# Refining a minibinder against a bacterial DNA repair protein

The binder covered an exposed β-strand on its target, a bacterial DNA repair protein, along with the neighbouring helix and loops. This surface offered backbone hydrogen bonds, a hydrophobic patch and several charged side chains.

Target sequence: MKAMNYKGYAIRIEYSDKNECFVGHITGIYDVVGFHGDSVTQLHAAVIEAVHDYLATCEKLRRPPKKPYSGKFVLRVPTEMHSRMAMQAEAAGKSLNQWATEVLEEAIHA

Starting 73-residue minibinder: ERYLNRIASASRRGRDIILYILSDPDRPLLRIRRRGEPAVEVRGSEEEIRRILKELRRASNVRRFLESLRARQ

The predicted pose of the binder on its target:
Amino acid sequence: MKAMNYKGYAIRIEYSDKNECFVGHITGIYDVVGFHGDSVTQLHAAVIEAVHDYLATCEKLRRPPKKPYSGKFVLRVPTEMHSRMAMQAEAAGKSLNQWATEVLEEAIHA
Amino acid sequence: ERYLNRIASASRRGRDIILYILSDPDRPLLRIRRRGEPAVEVRGSEEEIRRILKELRRASNVRRFLESLRARQ
């Protein structure tokens, strides 16, 4: 799948046979921002315009724009838990981040 | 997802950009913009916005549809 980013927003693009055009939208936020184009070039221009218009509209409405999820966040855990996590990651030959990501992925799919 | 397919369908062969912004669940806002023209903004229930997107999808002339929608305001 083709993905691109603009100003921190992830963009998902696909071709729609039914509509005979490329369709794109911002992913990872609760607002729905969509656009289309007949070519990749037109779609790229549409992405730029859509993000700018979205931000301007949010400012006009005095509404904070929804933030894209960065994939980065901070957890505060008990020191013993942190130590055990690090030991398990090392035993598995993984970084702490890799190990934790896999655990969280399992929980999301539970 | 429920709006993305409607946005794509609504601008069938439209070469213009349609920007769609949904705000808070209590008061959604539909914003449609065609390149070089003023945006049309409609606040309403999710059902009302879904209906408008269906009408846009079926419109043979997006410009005329947006003008008619603006007049309903």
């Amino acid at each position: 799948m083709k993905a691109m980013n603009y100003k921190g927003y992830a963009i998902r693009i696909e071709y729609s046979d039914k509509n005979e055009c490329f369709v794109g939208h911002i992913t990872g936020i609760y607002d729905v921002v969509g656009f289309h184009g007949d070519s990749v070039t037109q779609l790229h221009a549409a992405v730029i315009e859509a993000v700018h218009d979205y931000l301007a509209t949010c400012e006009k409405l005095r509404r904070p724009p929804k933030k894209p999820y960065s994939g980065k966040f901070v957890l505060r855990v008990p020191t013993e838990m942190h130590s055990r996590m690090a030991m398990q990651a090392e035993a598995a030959g993984k970084s702490l981040n890799q190990w934790a990501t896999e655990v969280l992925e399992e929980a999301i799919h539970a | 997802e429920r709006y993305l397919n409607r946005i794509a369908s609504a601008s069938r062969r439209g070469r213009d950009i349609i920007l769609y912004i949904l705000s808070d669940p209590d008061r959604p806002l539909l914003r449609i913009r065609r390149r070089g023209e003023p945006a049309v903004e409609v606040r309403g229930s999710e059902e009302e916005i879904r209906r408008i997107l269906k009408e846009l999808r079926r419109a043979s002339n997006v410009r005329r549809f947006l003008e008619s929608l603006r007049a309903r305001q």

Every structure and outcome here came from computation, not measurement.

Initially, the binder's first strand paired with target V32, its first helix lay across the target's sheet, and its R31, R33 and R35 formed salt bridges with the acidic patch at target E49 and D53. Each trial altered the best design so far, called the incumbent.

## Trial 1: I21F

I21F was predicted to bind about as well as the incumbent and was not kept. In the binder's first strand, isoleucine had rested against target Y54 and T57. Phenylalanine preserved the backbone bond to target V32 and touched target V32, V33 and T57, apparently an even exchange of packing.

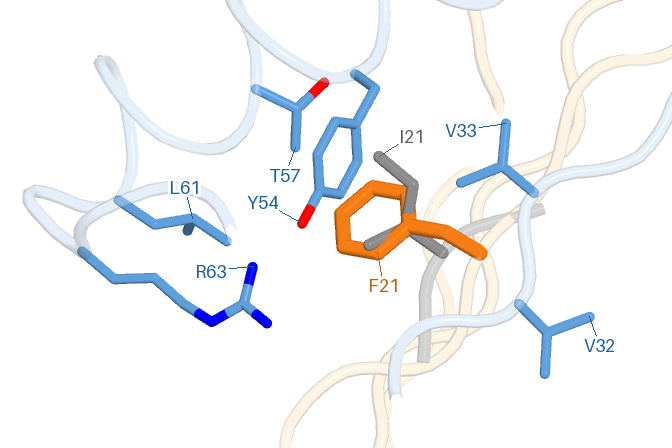
I21F beside target V32, V33, Y54 and T57, with the old side chain gray, the new one orange and target residues blue. Only one of the repeated predictions is pictured each time, with dashes for its possible hydrogen bonds; only those that persist from model to model count as bonds in the text.

## Trial 2: S11L

Grafting S11L onto the incumbent left its modelled grip essentially unchanged, so serine stayed. This loop position gave up a hydrogen bond to target H36 and instead nestled against target V23, F35 and H36. The added hydrophobic contact may have offset the lost bond.

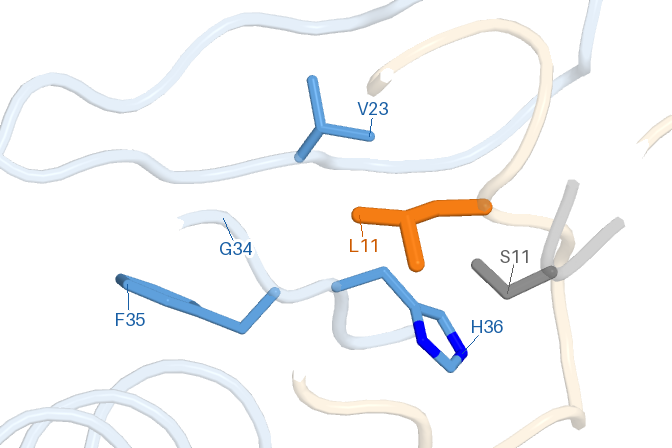
S11L with target V23, G34, F35 and H36.

## Trial 3: L29E

With L29E, predicted binding moved downward. Leucine, in the binder's second strand, had only grazed target L61, yet the variant could not be placed reliably. So faint a contact explains little, though glutamate may have unsettled the binder's own sheet.

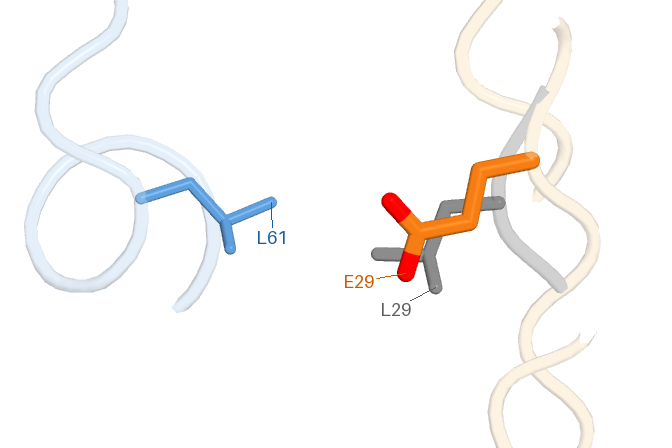
L29E near target L61.

## Trial 4: I17Q, Y20F and I21D

Following I17Q, Y20F and I21D, the target was expected to be bound far worse than by the incumbent. Binder I17 had contacted target A46 and E49, binder Y20 target V32, and binder I21 target Y54 and T57. No dependable pose emerged. Putting polar groups into this hydrophobic strand was a plausible cause, but no single change could be blamed.

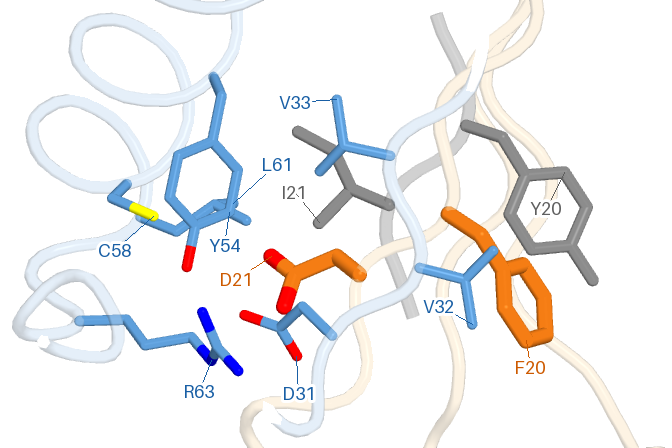
Y20F and I21D, laid onto the earlier design's pose, near target V32, V33 and Y54.

## Trial 5: I17L

With the incumbent as the baseline, I17L raised predicted affinity and was carried forward. The residue left target A46 and E49 to lie against target H36, making a backbone hydrogen bond there. Binder R13 gained contacts with target N19 and E20.

The first strand seemed to have repositioned: binder L19 now paired with target G34, while binder Y20 faced target V33, D53, Y54 and T57. Even moving a side chain's branch point can have effects well beyond that residue.

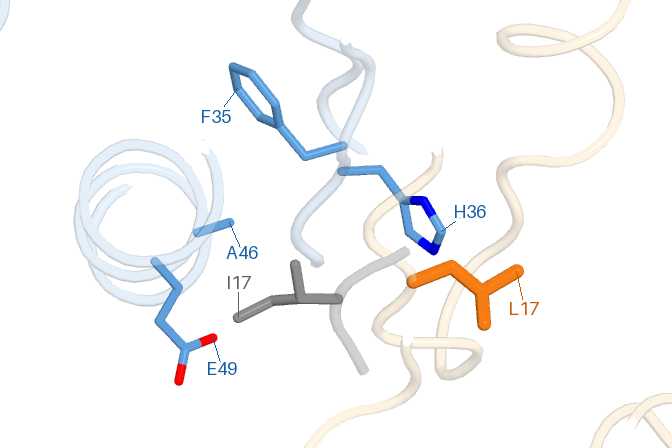
I17L among target F35, H36, A46 and E49.

## Trial 6: Y3F

Against the incumbent, Y3F was computed to be weaker. Tyrosine in the binder's first helix had leaned on target V32, which phenylalanine scarcely reached. Hydrogen bonds from binder S11 to target H36 and binder R13 to target N19 also vanished, suggesting that removing the hydroxyl shifted the helix and following loop.

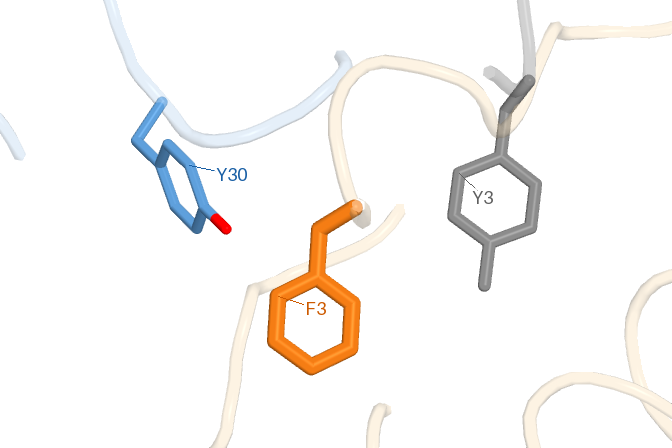
Y3F near target Y30, with the old binder laid onto the new pose.

## Trial 7: Y20E and L22D

Adding Y20E and L22D greatly loosened the incumbent's predicted grip. Binder Y20 had packed between the target's strand and helix, hydrogen bonding to target D53 and T57, while binder L22 met target D31, Y54 and R63. The variant found no convincing placement. Together, the carboxylates probably sacrificed packing and repelled target D31 and D53.

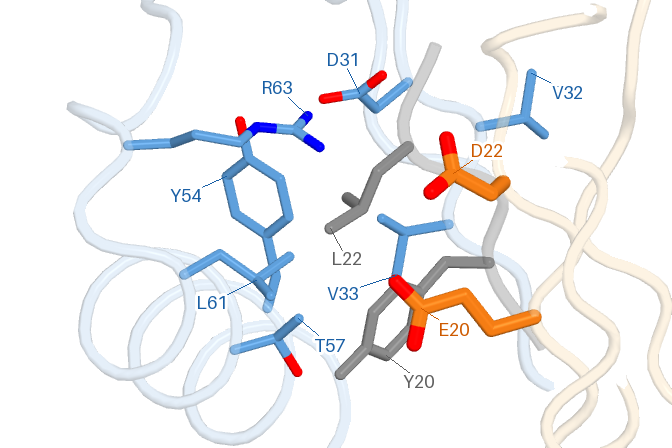
Y20E and L22D with target D31, V33, Y54, T57 and R63.

## Trial 8: R2Y, A8G and R35K

For R2Y, A8G and R35K, the direction of computed binding was downward. In the binder's first helix, position 2 had no lasting contact either way, and position 8 kept its backbone bond to target N19. Binder K35 barely reached target E49, where arginine had made a salt bridge. That loss, or glycine's tendency to weaken helices, could have contributed.

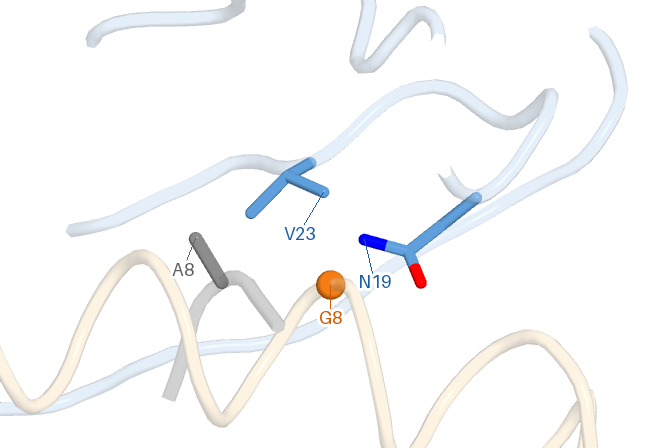
A8G beside target N19 and V23.

## Trial 9: L19H, Y20H and S23R

After L19H, Y20H and S23R, the target was predicted to be bound far better, and this variant became the incumbent. Binder H19 kept the backbone pairing with target G34 and added packing and a side-chain hydrogen bond to its backbone. Glycine, lacking a side chain, leaves room for such an approach.

Binder H20 retained tyrosine's packing partners and its bond to target T57, though not those to target D53. In the following loop, binder R23 added a hydrogen bond to the backbone of target Y30 and lay against acidic target D31, a suitable neighbour for arginine. The gain belonged to the changes as a group.

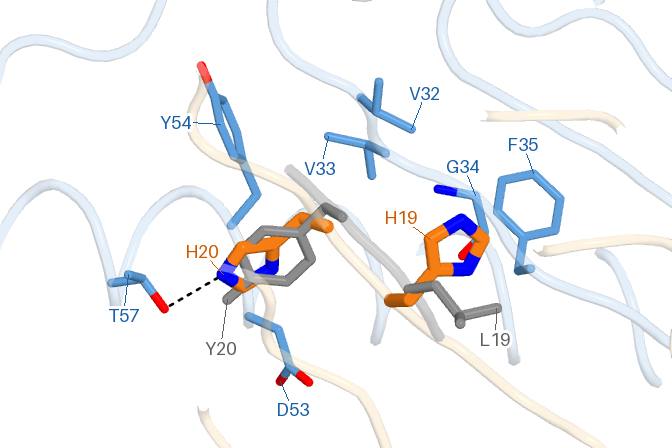
Y20H and L19H with target V33, G34, D53, Y54 and T57.

## Trial 10: H20M and D24E

Relative to the incumbent, H20M with D24E lowered modelled affinity. Methionine covered the same patch as histidine but lost the hydrogen bond to target T57. In the binder's loop, glutamate kept aspartate's salt bridge to target R63. The missing bond or the longer acid might have been responsible.

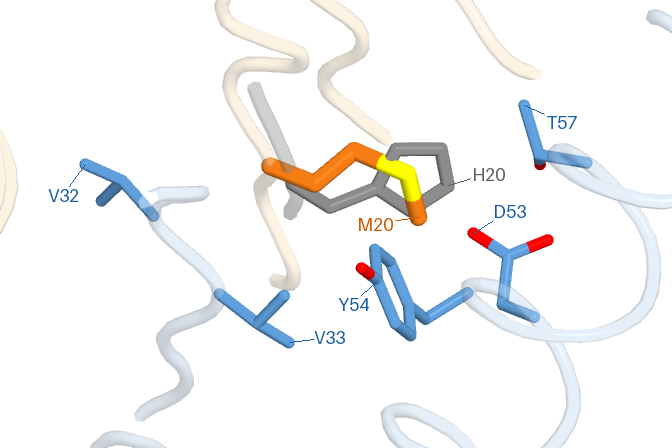
H20M among target V33, D53, Y54 and T57.

## Trial 11: L4R and H19I

L4R with H19I was predicted to be weaker than the incumbent. Binder position 4, previously without a steady contact, met target H25 but brought its positive charge near target R12. Binder I19 retained only backbone pairing with target G34. Both repulsion and the loss of histidine's contacts were possible costs.

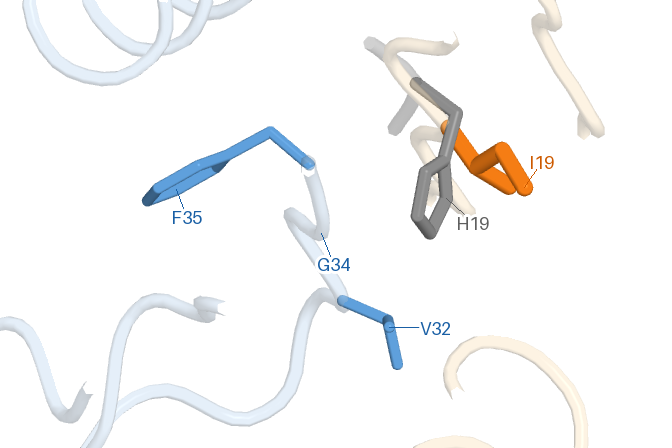
H19I beside target V32, G34 and F35.

## Trial 12: E1R, D24P and L29F

Grafting E1R, D24P and L29F onto the incumbent sharply loosened its computed grip. Binder R1 merely brushed target V32, and binder F29 settled against target T57, which leucine had hardly touched. Proline removed the salt bridge to target R63 and may have distorted the loop, although its effect was not isolated.

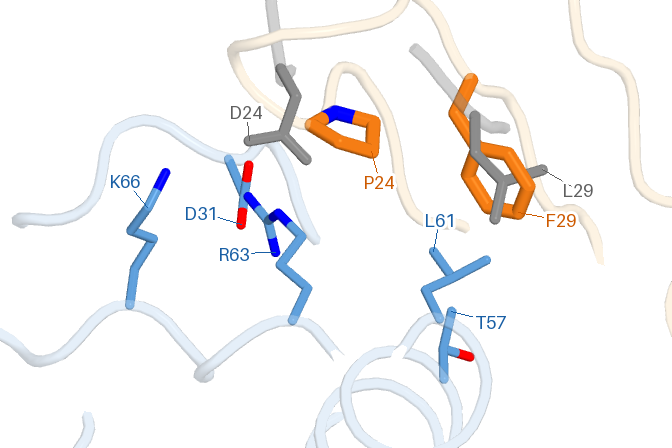
L29F and D24P near target T57, L61 and R63.

## Trial 13: S11L

On this incumbent, S11L sent predicted binding downward. Serine had only skimmed target C21 and H36. Leucine packed against the latter, while elsewhere binder R35 lost target A46 and binder R31 gained packing on target D53. These contacts did not clearly explain the decline, but a change that was neutral earlier had proved dependent on its background.

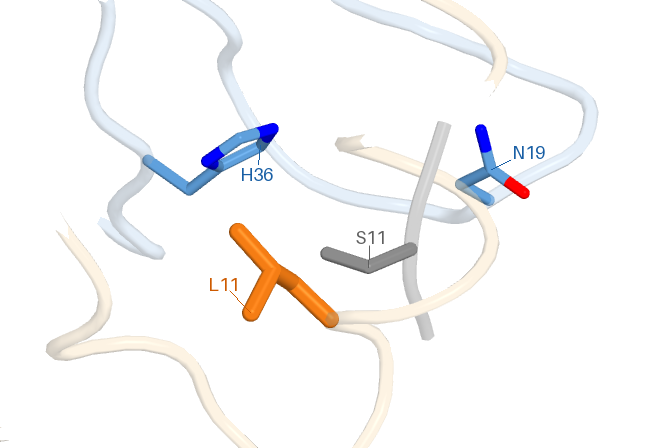
S11L with target N19 and H36.

## Trial 14: H19I

Following H19I alone, the target was expected to be bound worse than by the incumbent. Isoleucine kept the backbone pairing with target G34 but lost histidine's extra bond and packing. Binder L17 also lost its backbone pairing with target H36, and binder H20 its bond to target T57. Histidine therefore seemed to help seat the whole strand.

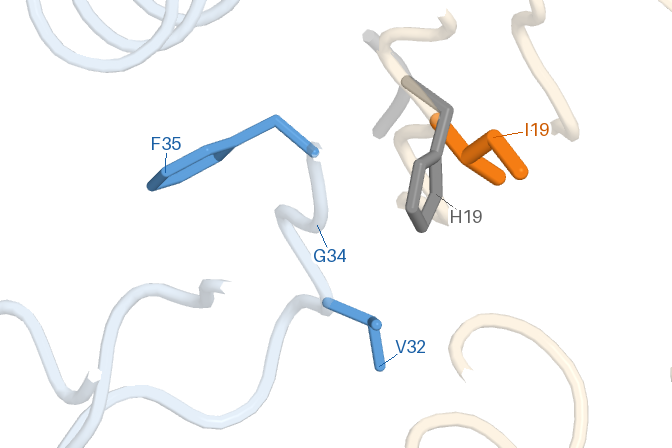
H19I near target V32, G34 and F35.

## Trial 15: E1S and D16Q

From the incumbent's baseline, E1S with D16Q raised predicted affinity, and both were kept. Binder D16 had only loosely approached the target, whereas glutamine packed against target Q42 and bonded through its backbone to target H36. Binder R13 also reached target D38, while binder S1 just grazed target V32. Shedding negative charge near an acidic surface may have helped, but neither change was tested alone.

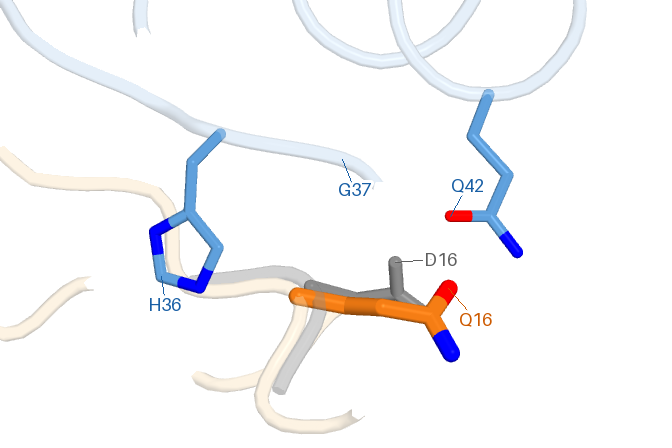
D16Q beside target H36, G37 and Q42.

## Trial 16: D24E

Compared with the incumbent, D24E was modelled as far weaker. Both acids packed against target R63 and formed a salt bridge with it, so local contacts did not explain the drop. Farther away, binder R13 lost contacts with target N19 and D38, and binder G14 its bond to target D38. The extra methylene may have nudged the binder out of alignment.

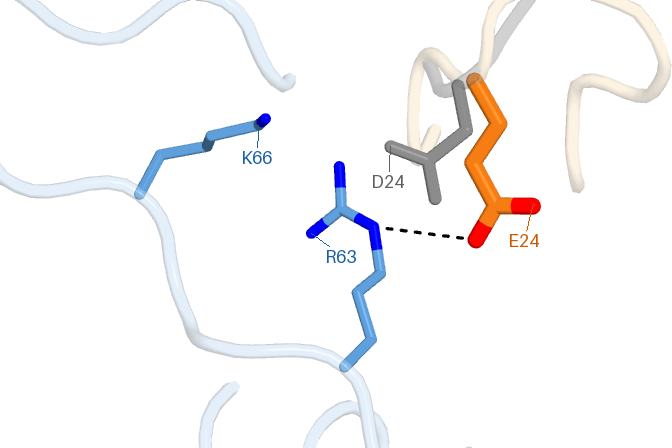
D24E with target R63 and K66.

## Trial 17: L4R, H20M and D24E

Introducing L4R, H20M and D24E loosened the incumbent's predicted grip. Binder position 4 moved from target V32 to target H25, methionine again lacked the bond to target T57, and glutamate kept the bridge to target R63. Binder R31 also came near the like charge of target K60. The decline was smaller than with D24E alone, a caution against simply adding up expected penalties.

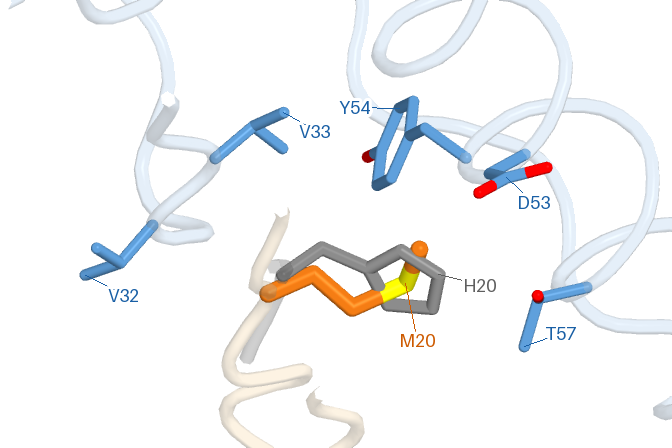
H20M beside target V33, D53, Y54 and T57.

## What the target wants from a binder

The best design came from trial 15 and carried E1S, D16Q, I17L, L19H, Y20H and S23R. It was predicted to bind far better than the start, with a confidently modelled interface.

Final sequence: SRYLNRIASASRRGRQLIHHILRDPDRPLLRIRRRGEPAVEVRGSEEEIRRILKELRRASNVRRFLESLRARQ

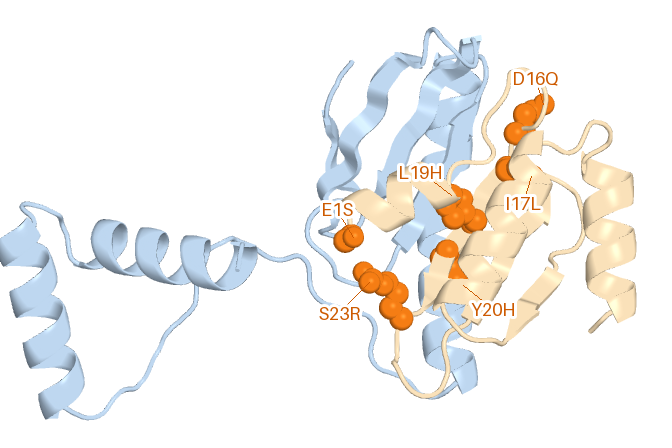
The whole final complex, with the target pale blue, the binder pale orange and side chains that differ from the start as orange spheres.

The predictions favored a binder strand whose L17, H19 and I21 paired with the backbone of target H36, G34 and V32. Leucine outdid isoleucine at binder position 17, and position 19 did best with histidine, which could add its own hydrogen bond. On the strand's other face, hydrophobic I18 and L22 met the target's helix, flanking H20, which both packed and bonded to target T57.

Around this core, the models favored complementary charges: binder R31, R33 and R35 facing target E49 and D53, binder E41 facing target K60, and a short aspartate at binder position 24 facing target R63. Binder Q16 and R23 added contacts at the strand's ends, though each arrived with other changes.

The predictions disfavored variants that put acids at binder positions 20 to 22 or 29, replaced binder D24 with glutamate or proline, or traded binder Y3, H19 or H20 for nonpolar residues. Leucine at binder position 11 was at best neutral.